The target is the histidine-containing phosphotransfer protein from Rhynchospora, possibly just one domain of it.

Target sequence: MAPRTPTLAELLERHNYILQTTLLHEGLLNYSSYQVLKEGGPNNLSLAHESVTDFFKIAGEAIDEMRKILSKKSGVIDQNNMAIQLHLIKGSSDYIGTTKVSSACKAVRDAYTANDKERCRTCIKELKSELGYVKPRMEALMECEKNIMVAAGRII

Starting binder: VSEFDFENERDAALFLARIIERLEDSDDDSEEREEELKRATHLLFNFVRLNRKGRITIKEFGRLL

A model of the two together, with the target as the first chain:
């Protein structure tokens, strides 16, 4: 089997498509935040991509923890533990630039502040949906960026 | 600088989460408040992920605050 290696020009065009059409046009990513994260040279791209990967892992774990908090029989929500989990997601989404995830966090905060378990469950479901929507698009962007770095190294 | 003596990840994360909520609820809309909010949110995320990877301890984090 002979894999086809895309040219640098093809990769740059694909990167622009992923970024502009699947992320920026839909309002899923704040480009200036993501650019700041990547800036600092080629070695910092790897660290930025690690941060994005860690974000999705931590966000998934935080959602699982919030659901456990809400599954307790008490009518009172453990607001301290909810705040920890929520702000792990919101703070990391602000750091990365995944703005719709960050916006979905506000509704969750309002719900647990009101001690409204059913509203929390609804808002957490929406938050999980936003995470699931942006994750594959960010993964495609990052894979393309890795391929651009490899292709650029061949041309030098 | 004061060293914060957190017992575990949860205590450190709660401290930052409450600072973040206080800043979010503030009437102050200055650039200084926005920078403090960004710093607190970045610290919470980076502390938790690096601590879980074994790359920073709670004691080291307390000294950075």

All structures and binding outcomes here are computational predictions, and none has been measured.

## Mutant 1

Q: How does H42R+L44P+V48E+R49Y, all in the binder's second helix, compare with the starting design?

A: It ranks far lower, so the start remains the incumbent. No reliable binding pose emerges. Binder Leu44 and Val48 originally rest against target Leu88, and Arg49 pairs with target Asp54. A helix-breaking proline and a charge beside a hydrophobic patch are plausible causes.

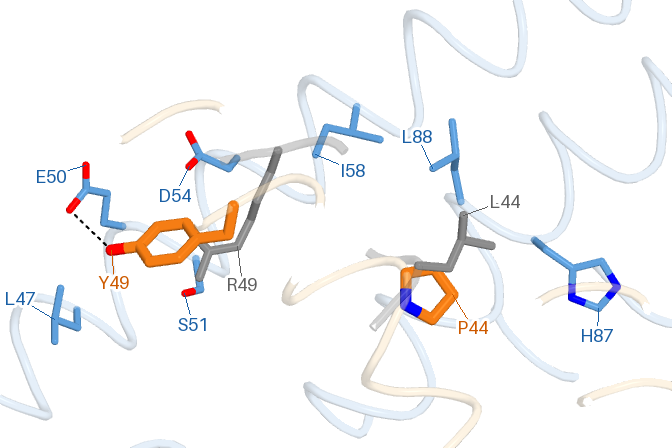
R49Y and L44P near target Asp54, His87 and Leu88, with old side chains gray, new ones orange and target residues blue. Only one of the repeated predictions is pictured each time, with dashes for its possible hydrogen bonds; a bond that most other predictions lack is treated as absent in the text.

## Mutant 2

Q: What does A17G+R52D, one edit in each helix, do?

A: It brings a large predicted loss. Binder Ala17 sits against target Ala83 and His87, whereas glycine only grazes His87, and nearby contacts with target Asn80 and Ile84 disappear. Binder position 52 trades its salt bridge to target Glu61 for one to Lys57. Glycine may both leave a gap and loosen the first helix.

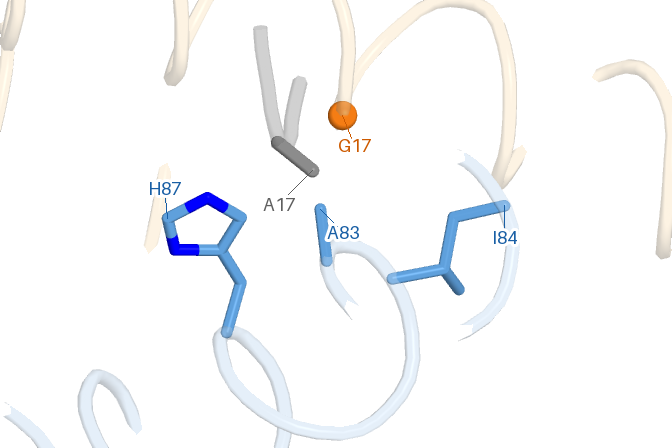
A17G beside target Ala83, Ile84 and His87.

## Mutant 3

Q: How does the binder fare with L14I+R52I?

A: This mutant ranks well below the incumbent. Ile14, in the first helix, keeps target Ile84 but loses Asn80. Ile52 cannot replace arginine's salt bridge to target Glu61, which suggests that this charge is useful.

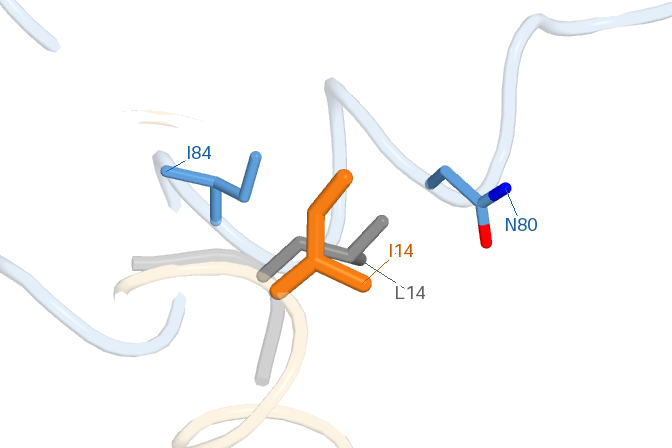
L14I beside target Asn80 and Ile84.

## Mutant 4

Q: What happens when L14R+V48R adds two arginines?

A: They are predicted to destabilize the complex severely. Binder Arg14 loses target Asn80 and hardly reaches Ile84, while Arg48 still lies against target Leu88. These hydrophobic neighbors probably offer little compensation for covering up a charge.

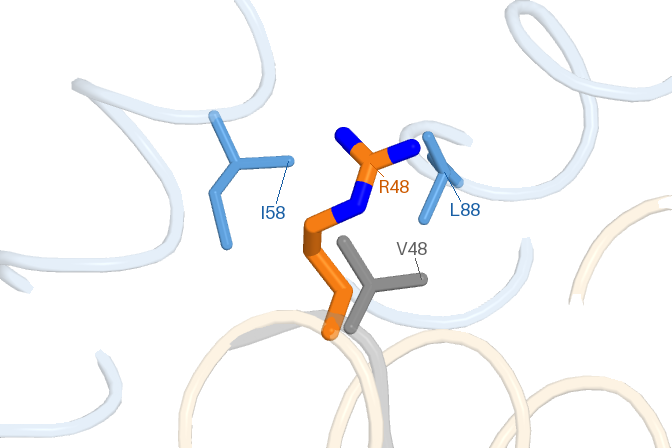
V48R near target Ile58 and Leu88.

## Mutant 5

Q: Where does A13S+A17V+H42R+L50D rank?

A: It ranks higher and becomes the incumbent, carrying all four edits forward. Binder Val17 keeps target Ala83 and His87 and adds Ile84, perhaps filling the space better than alanine. Ser13 and Arg42 retain their respective target partners, Ile84 and Tyr95, and position 50 still makes no lasting contact. Binder Arg10 gains a salt bridge to target Asp78, although contacts with target Ser51 and Tyr112 lapse. No single edit can be credited.

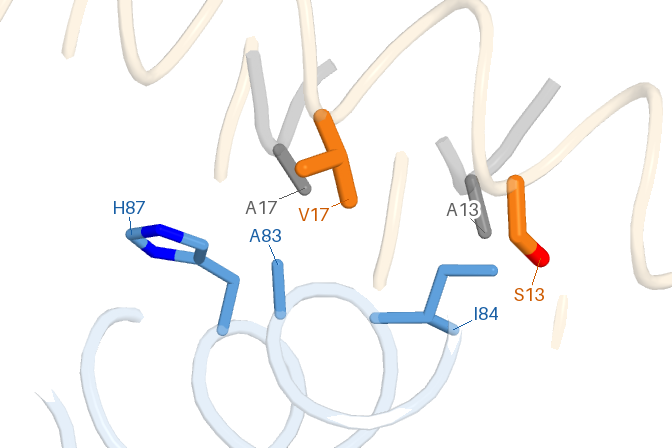
A17V and A13S against target Ala83, Ile84 and His87.

## Mutant 6

Q: What follows from R10V+V17Q+E21H+F45H?

A: The edits are predicted to be highly damaging, and the binder finds no dependable pose. Its salt bridges from Arg10 to target Asp78 and from Glu21 to target Arg109 lose their charged side chains. Polar groups also replace Val17 and Phe45, the second-helix ring lying among target Asp54, Phe55, Ile58 and Ser92. Any of these could contribute.

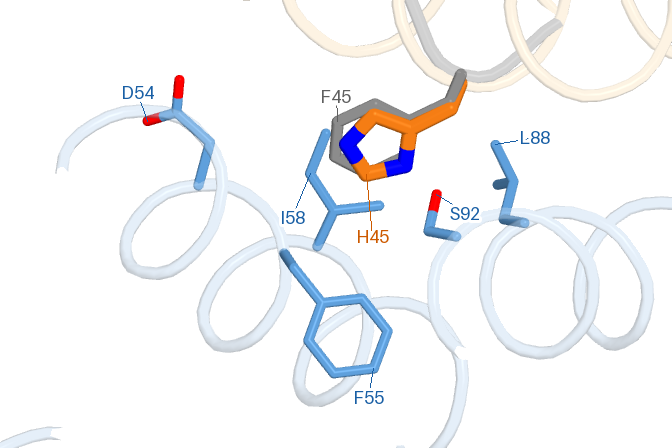
F45H, overlaid on the incumbent's pose, near target Phe55, Ile58 and Ser92.

## Mutant 7

Q: What is the effect of R10M+R18Q+I20V+V48L?

A: The predicted loss is large. Binder Met10 exchanges the bridge to target Asp78 for contact with Ile84, while Gln18 and the shorter Val20 retreat from target Asn80 and His87, respectively. Leu48 holds target Leu88, but its bulk may displace neighbors: binder Leu44 loses Leu88, and Phe45 leaves target Asp54 and Ile58.

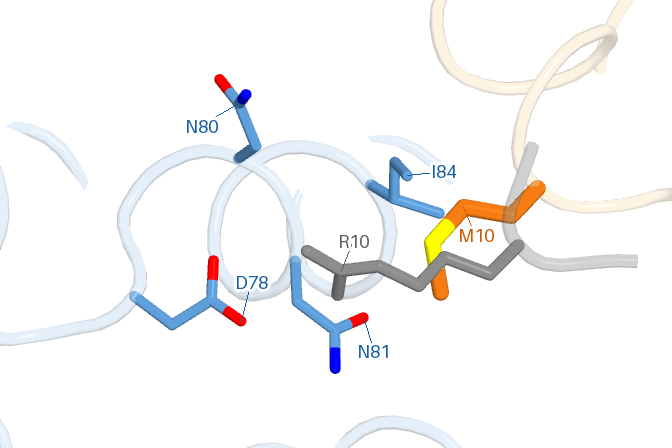
R10M near target Asp78, Asn81 and Ile84.

## Mutant 8

Q: How does the first helix respond to S13L+L14N+I20H+D25A?

A: The mutant ranks much lower. Binder Leu13 adds target Leu88, and His20 hydrogen-bonds to target His87, but Asn14 loses target Asn80. Ala25 gives up the salt bridge to target Arg109, and binder Glu21 loses its own as well. The new contacts apparently cannot offset these losses.

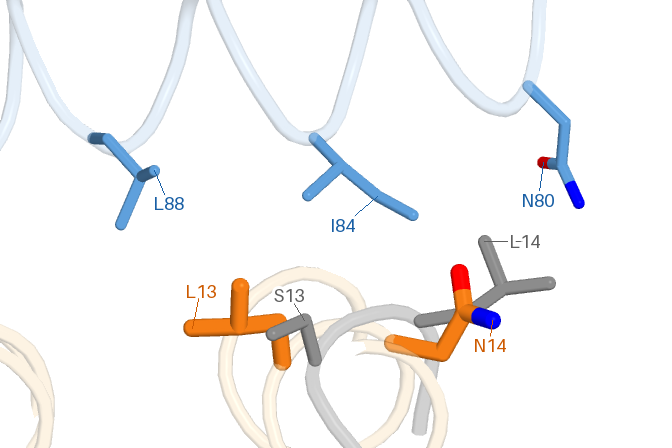
L14N and S13L near target Asn80, Ile84 and Leu88.

## Mutant 9

Q: What does L14I+E24W+L44M+F45K do to the complex?

A: It is predicted to destabilize it greatly. Binder Trp24, in the first helix, spreads across target Leu86, His87, Lys90, Lys106 and Arg109, but forfeits glutamate's bridges to Lys90 and Arg109. Met44 gains target Ile84 as Ile14 loses it, and Lys45 merely brushes the phenylalanine's former site. Broader contact seems a poor substitute for matched chemistry.

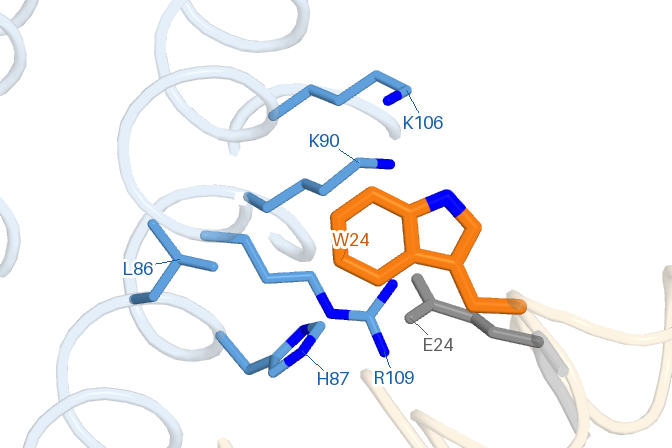
E24W against target His87, Lys90 and Arg109.

## Mutant 10

Q: How does E3K+T41Q compare with the incumbent?

A: It is predicted to be advantageous, so both edits pass into a new incumbent. Binder position 3, in a loop, has no steady partner before or after, and Gln41, in the second helix, lies against target Gly91 as threonine did. The contacts do not explain the gain.

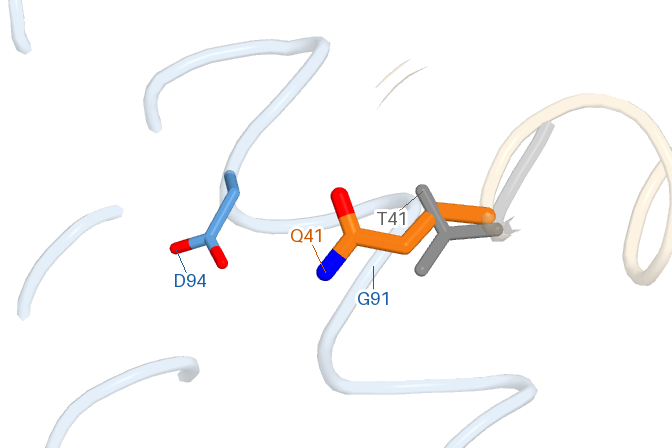
T41Q near target Gly91 and Asp94.

## Mutant 11

Q: What comes of E24R+F45Y?

A: A predicted loss results. Binder Arg24 puts a positive charge beside target Arg109, and the bridges to it from binder Glu21 and Asp25 vanish too, suggesting repulsion. Tyr45 hydrogen-bonds to the backbone of target Phe55 but loses contact with Asp54.

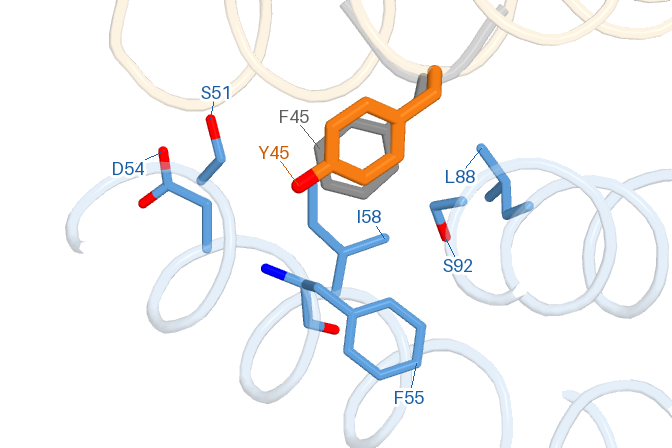
F45Y among target Asp54, Phe55, Ile58 and Ser92.

## Mutant 12

Q: How does the second helix take L44I+F45W+R49A+K53M?

A: This combination ranks far lower. Binder Trp45 keeps phenylalanine's partners, but Ile44 scarcely meets target His87 and Leu88. Ala49 loses target Asp54, Met53 loses the bridges to target Glu50 and Asp54, and the binder's loop residue Arg55 also releases Glu50. Leaving this acidic patch unpaired is probably costly.

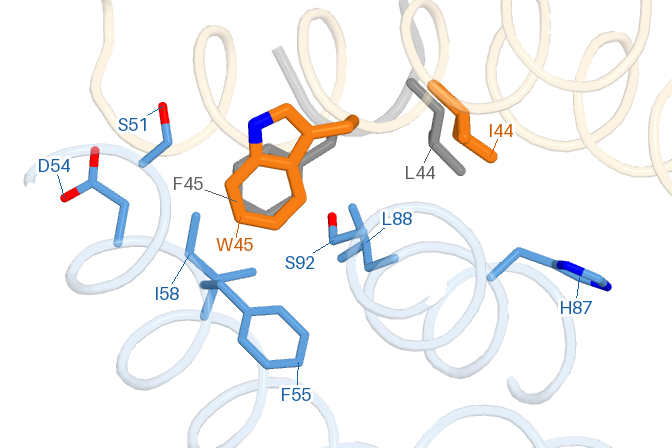
F45W and L44I near target Phe55, Ile58, His87 and Leu88.

## Mutant 13

Q: What does V17S+K53H change?

A: It is predicted to be very damaging. Binder Ser17 only skims target Ala83, Ile84 and His87, where valine fits closely. His53 hydrogen-bonds to target Asp54 but, being mostly neutral, replaces neither of lysine's salt bridges. Both edits may contribute.

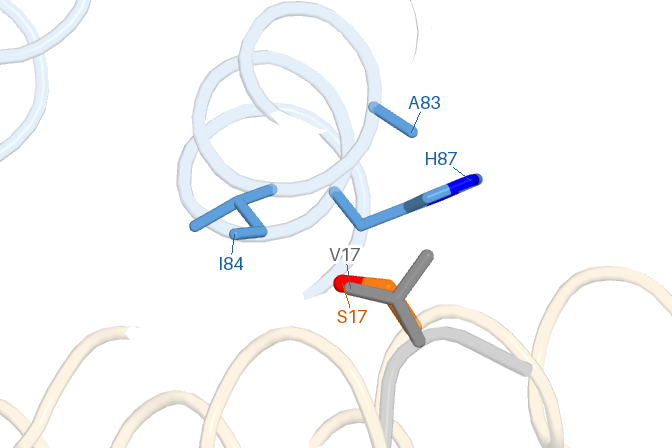
V17S beside target Ala83, Ile84 and His87.

## Mutant 14

Q: Where does L14F+E21V+D25E+K53L land?

A: It ranks lower than the incumbent. Binder Phe14 preserves contact with target Asn80 and Ile84. However, Val21 loses the hydrogen bond to target His87, neither it nor Glu25 pairs with target Arg109, and Leu53 leaves the acidic patch. A new bridge from binder Arg49 to target Asp54 appears insufficient to compensate.

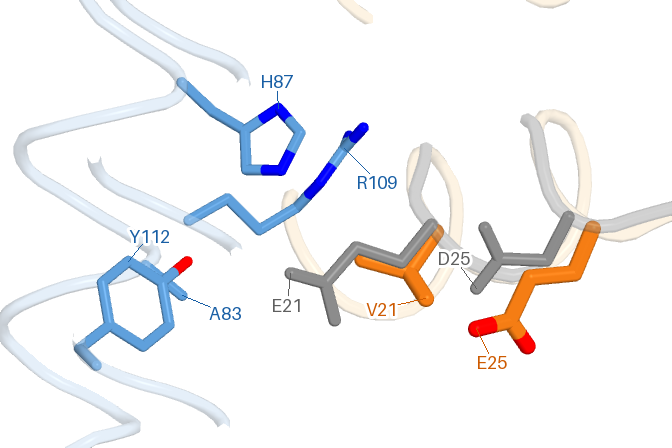
E21V and D25E near target His87 and Arg109.

## Mutant 15

Q: How does R10Q+L14I+L44I+F45L perform?

A: It gives a steep predicted loss. Binder Gln10 drops the bridge to target Asp78, Ile14 loses target Asn80, and Ile44 shifts from target His87 toward Gly91. Leu45 abandons target Phe55 and Ile58 for Tyr95 and Ile96, suggesting that leucine cannot fill the ring's place.

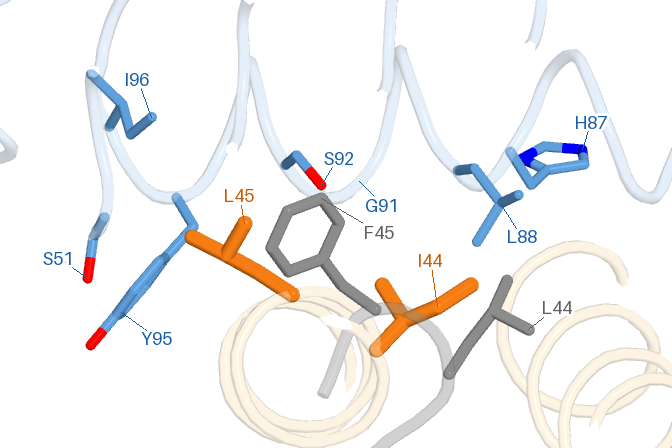
F45L and L44I near target Leu88, Gly91, Ser92 and Tyr95.

## Mutant 16

Q: What happens with the hydrophobic swaps L14M+L44V?

A: They are predicted to destabilize the complex. Binder Met14 keeps target Asn80 and Ile84, while Val44 makes only glancing contact with target His87 and Leu88. Valine's shorter reach is the likelier cause.

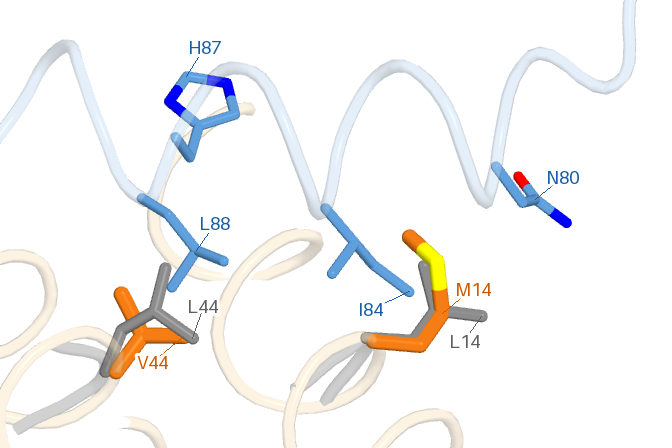
L14M and L44V near target Asn80, Ile84, His87 and Leu88.

## Mutant 17

Q: What is the outcome of F45Y+K53R?

A: The mutant ranks lower. Binder Tyr45 again hydrogen-bonds to the backbone of target Phe55, but no longer packs against that residue or Asp54. Arg53 bridges only to target Asp54, and binder Arg55 also loses target Glu50. Keeping the charge does not seem to preserve the network, though tyrosine may share responsibility.

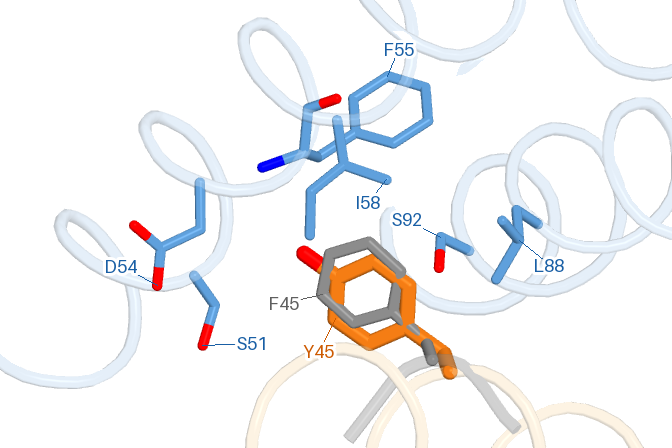
F45Y near target Asp54, Phe55, Ile58 and Ser92.

## What the target wants

The best design is mutant 10, which carries E3K+A13S+A17V+T41Q+H42R+L50D and ranks higher than the start, with a confidently predicted interface.

Final binder: VSKFDFENERDASLFLVRIIERLEDSDDDSEEREEELKRAQRLLFNFVRDNRKGRITIKEFGRLL

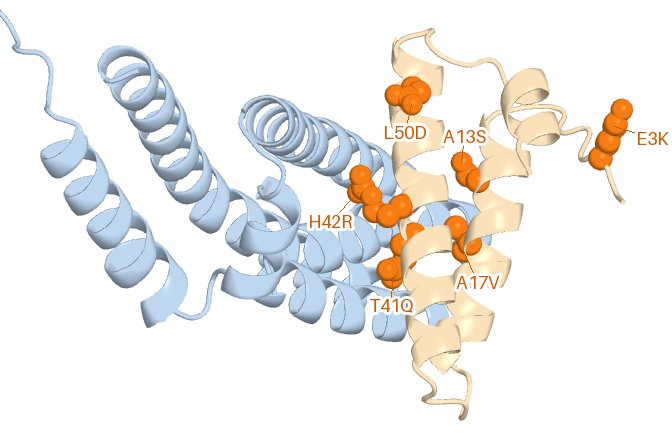
The final complex, with the target pale blue, the binder pale orange and side chains that differ from the start as orange spheres.

The predictions favor a closely fitted hydrophobic center. Binder Leu14, Val17, Ile20, Leu44 and Val48 cover the target helix bearing Asn80, Ala83, Ile84, His87 and Leu88, while binder Phe45 supplies an aromatic ring beside target Phe55, Ile58 and Ser92.

Around that center, they favor complementary charges. Binder Glu21, Glu24 and Asp25 face target Arg109, with Glu24 also reaching Lys90. Binder Lys53 and Arg55 meet the target's acidic Glu50 and Asp54 patch, Arg52 pairs with target Glu61, and Arg10 with target Asp78.

They disfavor proline or glycine in the binder's contacting helices, polar or charged replacements at positions 14, 17, 45 and 48, beta-branched residues at 44, and trading salt bridges for extra bulk. Because every mutant combines edits, these preferences remain inferences.